# Shaping a minibinder against a HEAT repeat protein

The target, a PBS lyase HEAT domain protein from Methanomicrobia: MEMNPDKNQVDEPEIPEVLPDESWPTDRLIEATRDKNMLVRSNAVSILSAREGPEVVEALIQAMKDEDYVVRSNAMVRLSERGTAVLDRVLEALNDPDEEIRAGAAWVLGELKDPRAIEPLQKAMDDENMVVRIQAKASLMAMGVIGQKK

The starting binder, 88 residues long: ETIKEKILKKLKKIREKAEELLDELDDTDDDDDDDVEDILKEFGDLFGVSEDTIGFFAKFYTIKQLKIILTRKIYSIEVLIEDFEDEQ

The two are predicted to dock like this:
């Protein structure tokens, strides 16, 4: 019995009976990135990162707004490891209405180190959200466009 | 000591701790074993990781990935410090 509204039970992540694995088809893994259990979501992100297709990149982009930091950071690092193949989509994500996606996009662009990101990142330094501004400037520093001061 | 000076002092201390860990990771073998979990037990606050998620968090990162995250955290802190010092 898992009725929480009238109980003092703690809503902790639980070990799911089934975790995604590499045998799962890609579309099942994408669905798993939306699971209620963060262990399932994070595991799905890790497996998906090795799969091909624009739908995989989109799922990783959407995971950058996950409520759980582990899922978000997992998605950002894995997107950055895909290289220039994700550049156009991540550039588009700088304009997402969700500030978590914009901040993650700015982060990823700094790791991609492609000069096409310089002007968009410079514009993102004027974003309404402080975290987006910080990540945009940090990315330009990581790319060597803005000098680090001592 | 002003509030601004206290905040800058804290930011510089966090940056120093993050730089210390990055140096340690540069000397660590990249084989992604128990070293990740032990590092997170000591330095999990740098990643925003609570103690009850350290074991799980360690399963999703390699040493190389932690280096990337720390390097980016150091740059983010430098931006904050510069903004604080240059706010005129």
């Amino acid at each position: 019995m898992e009725m929480n509204p009238d109980k003092n039970q703690v809503d902790e992540p639980e070990i799911p009976e089934v975790l995604p694995d590499e045998s799962w088809p890609t579309d099942r893994l994408i669905e798993a990135t939306r699971d209620k259990n963060m262990l399932v979501r994070s595991n799905a992100v890790s497996i998906l990162s090795a799969r091909e297709g624009p739908e995989v990149v989109e799922a990783l982009i959407q995971a950058m707004k996950d409520e759980d930091y582990v899922v978000r950071s997992n998605a950002m690092v894995r997107l950055s490891e895909r290289g220039t193949a994700v550049l156009d989509r991540v550039l588009e994500a700088l304009n997402d209405p969700d500030e978590e996606i914009r901040a993650g996009a700015a982060w990823v662009l700094g790791e991609l180190k492609d000069p096409r990101a310089i002007e968009p990142l410079q514009k993102a330094m004027d974003d309404e959200n402080m975290v987006v501004r910080i990540q945009a400037k940090a990315s330009l520093m990581a790319m060597g466009v803005i000098g680090q001061k001592k | 000591e002003t509030i601004k000076e206290k905040i800058l002092k804290k930011l510089k201390k966090i940056r120093e701790k993050a730089e210390e860990l990055l140096d340690e990771l540069d000397d660590t073998d990249d084989d992604d074993d128990d070293d990740v979990e032990d590092i997170l037990k000591e330095f999990g606050d740098l990643f925003g990781v609570s103690e009850d998620t350290i074991g799980f968090f360690a399963k999703f990162y390699t040493i190389k990935q932690l280096k990337i995250i720390l390097t980016r955290k150091i740059y983010s802190i430098e931006v904050l410090i510069e903004d604080f010092e240059d706010e005129q």

The site ran from the target's E12 loop, across a helical face bearing L39, V70, V77 and W107, to I134, K137 and the tail. Binder helix 3 lay toward the L39 end and helix 4 toward K137. All structures and binding outcomes here were computed, not measured.

## Helix 4 and the ends of helix 3

The first step was V79Y/L80S. In helix 4, V79 had packed against target I134, K137 and A138, and L80 against I134. The predicted verdict was greatly reduced binding, and the starting design remained the running best. No reliable pose emerged; tyrosine may have been too bulky, or serine too small and polar.

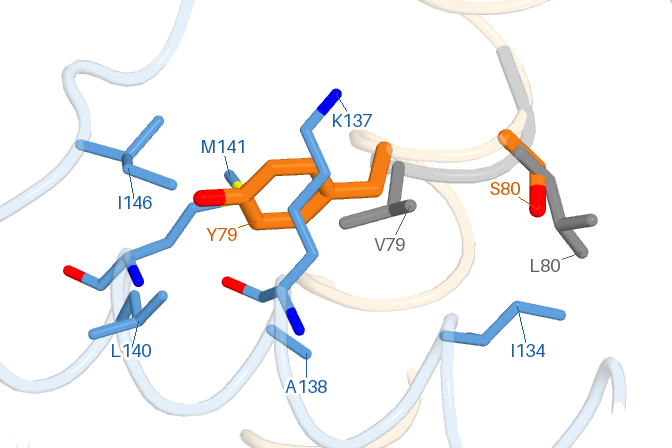
V79Y/L80S laid onto the earlier pose near target I134, K137 and A138, with old side chains gray, new ones orange and target residues blue. Throughout, dashed lines are the polar contacts of just the one model drawn; the discussion ignores those that don't recur across predictions.

Next came E19Q/Q65R. Binder E19 had no steady contact, while Q65 touched target V77 and hydrogen-bonded to E81. Against the running best, predicted binding was judged better, and both changes were kept. The pose shifted and R65 formed a salt bridge with E81, which plausibly outweighed the like charge of nearby target R78, although E19Q may also have contributed.

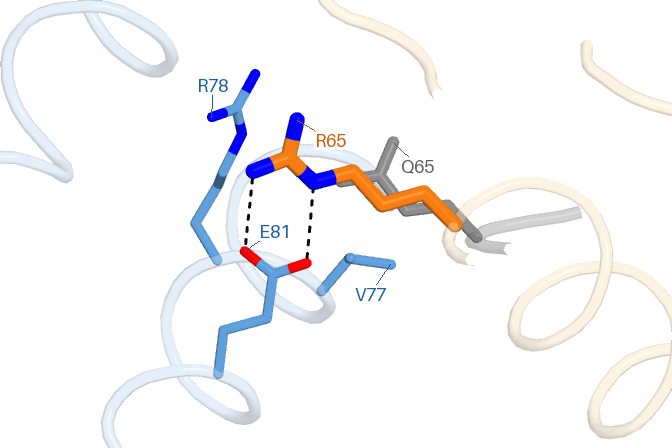
Q65R with target V77, R78 and E81.

In D52T/Y61F, D52 had sat against the similarly charged target E12, and loop residue Y61 only grazed target V70 and S73. The modelled complex became more stable, making this the running best. T52 hydrogen-bonded to E12 and packed on target P13, while F61 settled against V70, S73 and N74. As the pose shifted, binder F43 and F47 reached target Y69. Relieved repulsion and closer packing may both have helped.

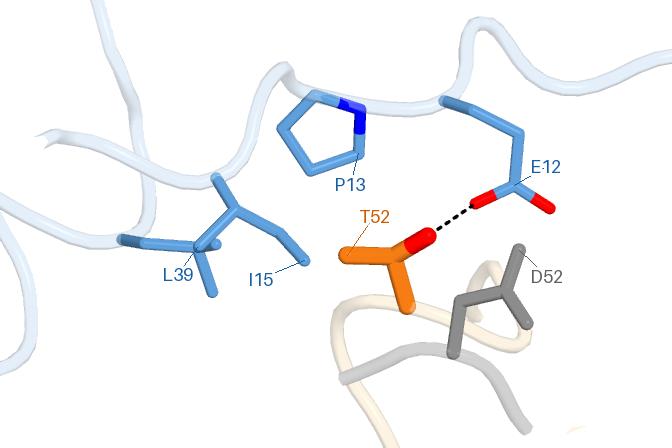
D52T with target E12, P13, I15 and L39.

R72T/S76Y returned to helix 4. R72 had packed on target W107, made a salt bridge with E111, and hydrogen-bonded to S139 and the W107 backbone; S76 hydrogen-bonded to target Q135. The variant was predicted to lose affinity and was dropped. T72 kept only the W107 packing, and Y76 traded its hydrogen bond for packing on V131, I134 and Q135. The extra bulk apparently could not replace the polar contacts.

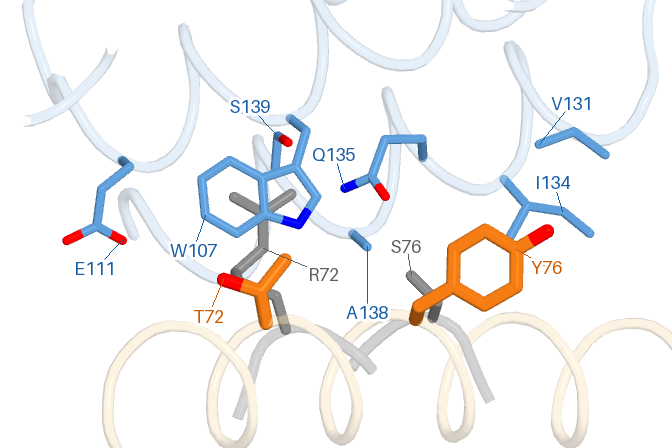
R72T/S76Y with target W107, E111, V131, I134, Q135 and S139.

L46A/D86T changed a helix 2 leucine with no steady contact and a helix 4 aspartate paired with target K149. Predicted affinity was essentially unaltered, and the running best stayed. Neither new residue held a contact, and binder F43 and F47 left target Y69, suggesting that both this packing and the salt bridge were dispensable.

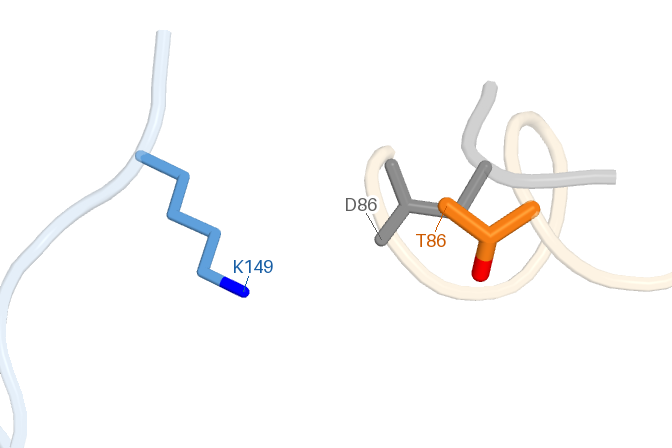
D86T with target K149.

## The aromatic patch and its neighbours

F60H/F61D replaced adjacent rings. F60 had covered target L39, S42, N43 and V70, with a backbone hydrogen bond to R78, and F61 lay on V70, S73 and N74. The computed verdict was reduced binding, so neither change was kept. Both positions lost steady contact, probably because polar side chains suited the surface around L39 and V70 poorly.

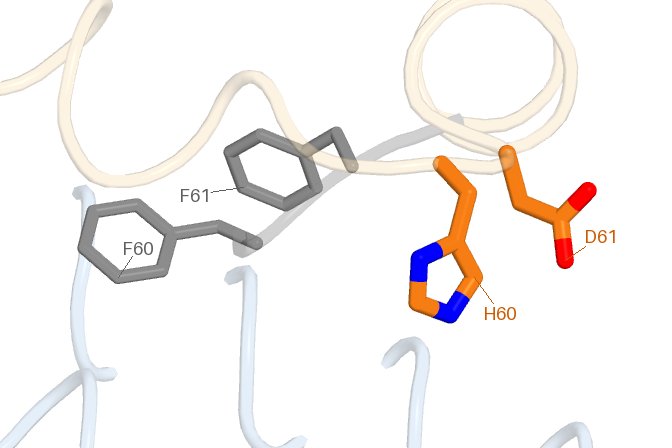
F60H/F61D, with the old binder laid onto the new pose and no target residue near enough to draw.

F56M/F60L altered the same F60 along with F56, which had rested on target L19 and L39. Its predicted binding was judged worse than that of the running best, which stood. M56 reached only L39, while L60 packed only on S42 and kept the backbone bond to R78. Hydrophobicity alone seemed insufficient, with a broad ring perhaps needed at one or both positions.

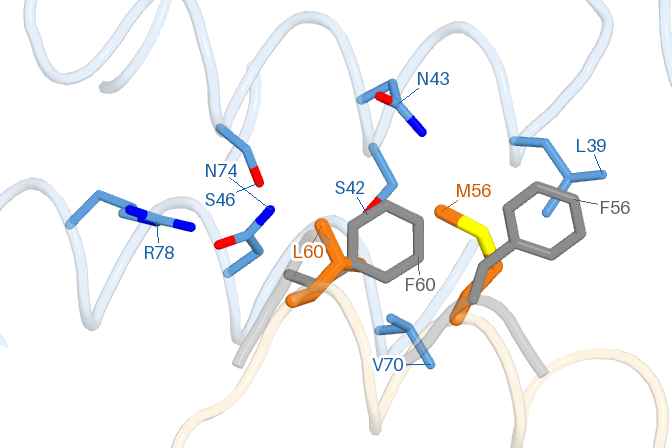
F56M/F60L with target L39, S42, N43, V70 and R78.

In D45P/E51L, D45 of helix 2 had brushed target K7, and E51 of helix 3 made a backbone hydrogen bond to target E12. The complex was predicted to be less stable, and the pair was discarded. P45 made no steady contact and L51 hardly reached E12. These small differences explained little, though proline may have disturbed helix 2.

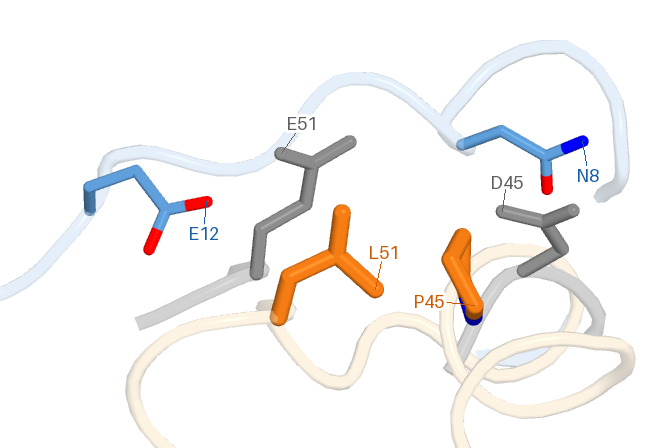
D45P/E51L with target N8 and E12.

F47L/R72L replaced a ring resting on target Y69 and the arginine bonded to target E111 and S139. The variant was expected to lose affinity and was set aside. L47 lost contact, and L72 retained only packing on W107. Since F47 had left Y69 before without a predicted cost, the arginine was the likelier loss.

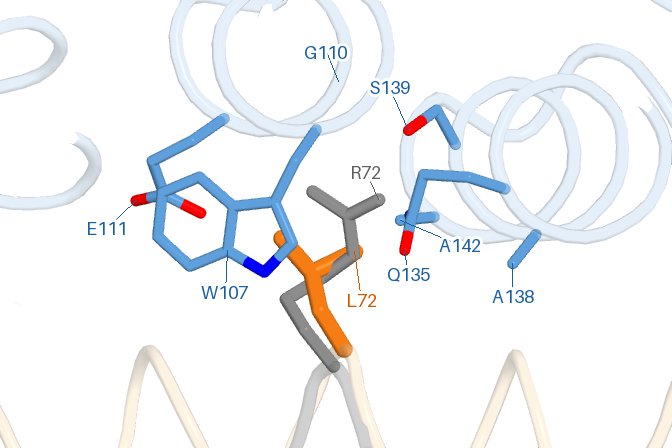
R72L with target W107, E111 and S139.

Then came K59N/I69L. K59 in helix 3 had made a backbone hydrogen bond to target S46, and I69 in helix 4 skimmed target Y69, S73 and W107. Together the changes increased predicted affinity and were carried forward. N59 had no steady contact, but L69 packed on target V77, and the pose shifted to bring binder F57 onto L39 and S42. Leucine's different branching may have fitted better, though neither change was tested alone.

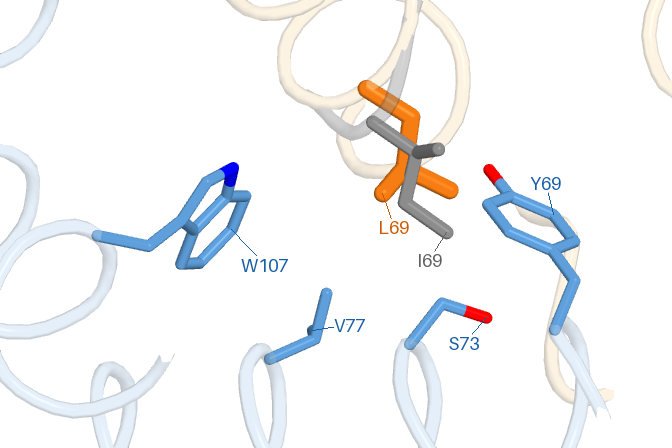
I69L with target Y69, S73, V77 and W107.

## Along helices 3 and 4

In F56R/R72Q, F56 had packed on target I15, L19 and L39, while R72 still bridged to target E111. The predicted verdict was reduced binding, leaving the running best in place. R56 touched only L39. Q72 hydrogen-bonded to E111 and Q135 but lost the salt bridge and the bonds to S139 and the W107 backbone. Either substitution could have been responsible.

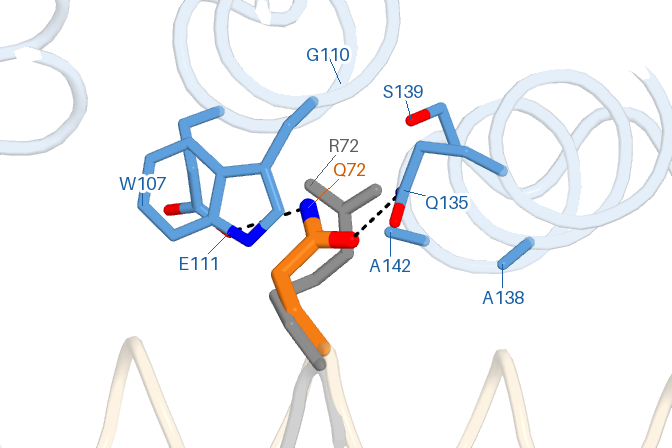
R72Q with target W107, E111, Q135 and S139.

R65Y/V79D changed the arginine paired with target E81 and the valine packed on target I134 and K137. Predicted binding was judged far worse, and the variant was rejected. It had no dependable pose to inspect. Removing a salt bridge and putting charge against I134 were both plausible causes; as with V79Y, the valine's own share remained uncertain.

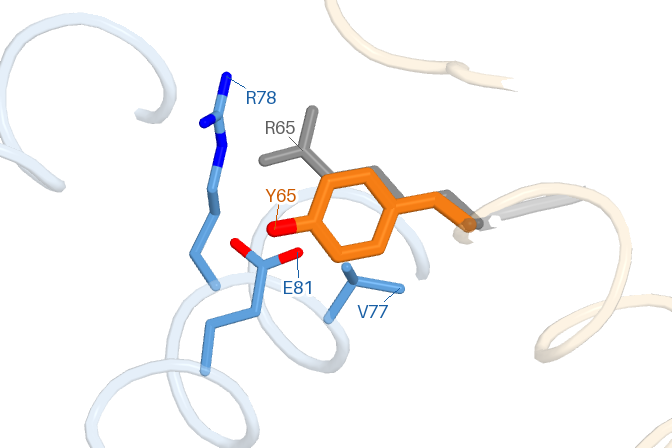
R65Y laid onto the earlier pose, with target V77, R78 and E81.

D27N/E82N neutralized a helix 1 residue with no steady contact and a helix 4 glutamate bridging to target K137 and K149. The modelled complex was about equally stable, so the running best stayed. N27 remained out of contact and N82 merely packed on K149, but binder D83 paired with K137, possibly compensating.

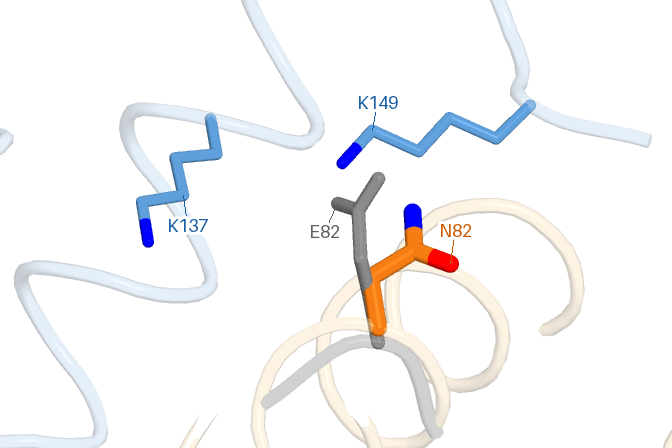
E82N with target K137 and K149.

F57M/R72Q combined a change at F57, which had spanned target L39, S42, N43 and V70, with another at the arginine on target E111. The variant was predicted to lose a great deal of affinity and was dropped. The pose shifted, M57 held only V70, and Q72 again lacked the salt bridge. The fall exceeded that of F56R/R72Q, suggesting that F57 mattered more than F56.

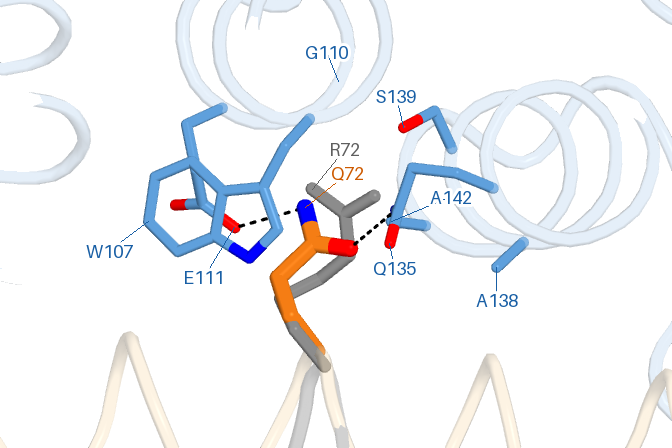
R72Q with target W107, E111, S139 and A142.

I54L/E82N paired a helix 3 position lacking steady contact with the glutamate bridging target K137 and K149. It left predicted affinity about the same and was not adopted. L54 made no steady contact either, N82 grazed K149 and K150, and binder D83 again took up K137.

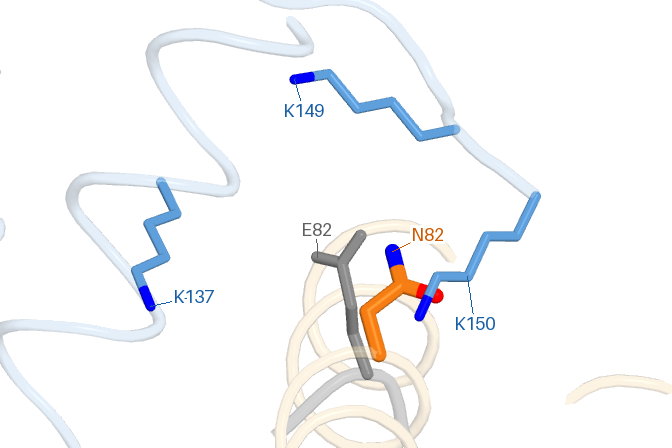
E82N with target K137, K149 and K150.

F56R/E82N replaced that glutamate and the ring on target I15, L19 and L39. The computed verdict was roughly unchanged binding, and the running best held. R56 kept only L39, and N82 scarcely met K149. With E82N apparently neutral, F56R also seemed tolerated, pointing to R72Q as the cost in F56R/R72Q and hinting at F60L in F56M/F60L.

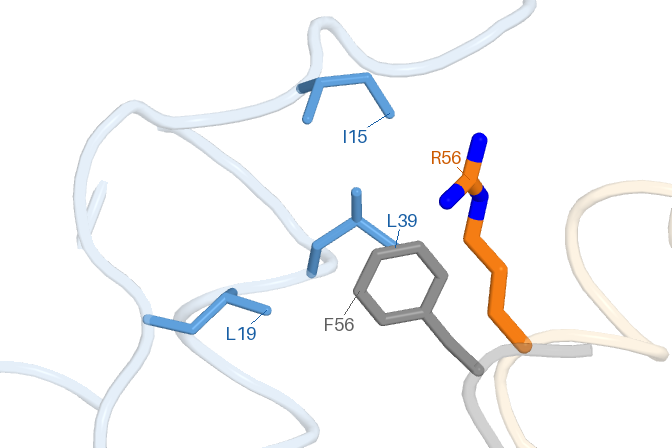
F56R with target I15, L19 and L39.

In L46I/T53Y, L46 had no steady contact, while T53 in helix 3 packed on target M38 and V70. Predicted binding was judged worse, and the pair was not kept. I46 stayed out of contact. Y53 lay against target E12, P13, I15 and L39 instead, hydrogen-bonding to the P13 backbone, while binder F57 lost L39 and S42. The large ring may have displaced more useful packing.

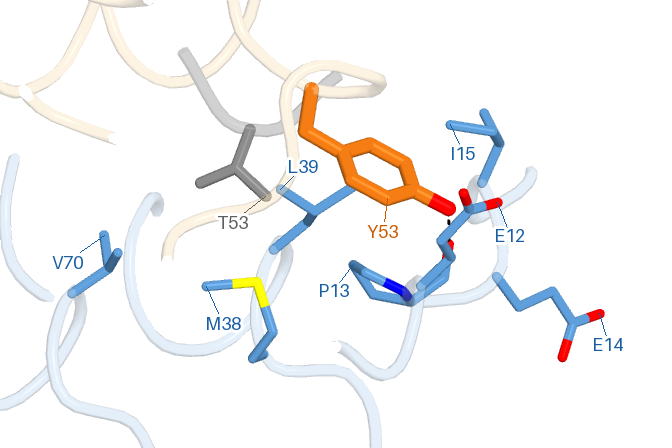
T53Y with target E12, P13, I15, M38, L39 and V70.

## What this target wants

The best design carried E19Q/D52T/K59N/Y61F/Q65R/I69L, with a confidently modelled interface and far better predicted binding than the start.

Its sequence: ETIKEKILKKLKKIREKAQELLDELDDTDDDDDDDVEDILKEFGDLFGVSETTIGFFANFFTIKRLKILLTRKIYSIEVLIEDFEDEQ

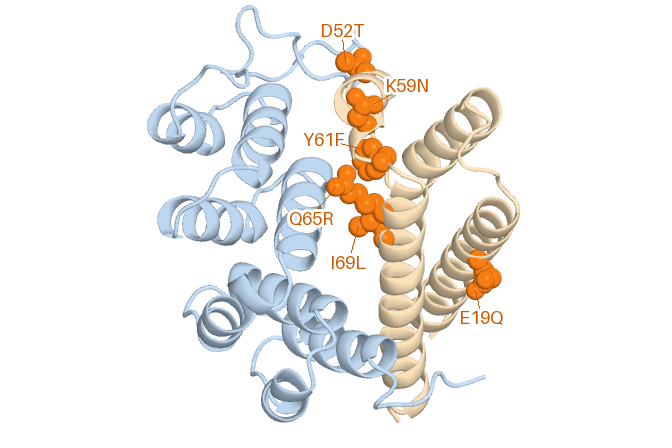
The final complex, target pale blue and binder pale orange, with side chains that differ from the start as orange spheres.

Because changes came in pairs, the role of any single position is an inference. The predictions most consistently favor arginine at binder position 72, long enough to pack on target W107 and charged to pair with E111; threonine, leucine and glutamine all appeared in poorer variants. They also favor arginine at 65 facing target E81, phenylalanines at 57, 60 and 61 over the surface from target L39 to V77, and leucine at 69 against V77. Compact, neutral threonines suited 52, beside target E12, and 53, against M38 and V70. Near target I134, the predictions favor keeping V79 and L80.

Binder positions 56, 82 and 86 appeared more forgiving. The predictions argue against an acid at 52, polar replacements for the rings at 60 and 61, a bulky ring at 53, and bulk or charge at 79.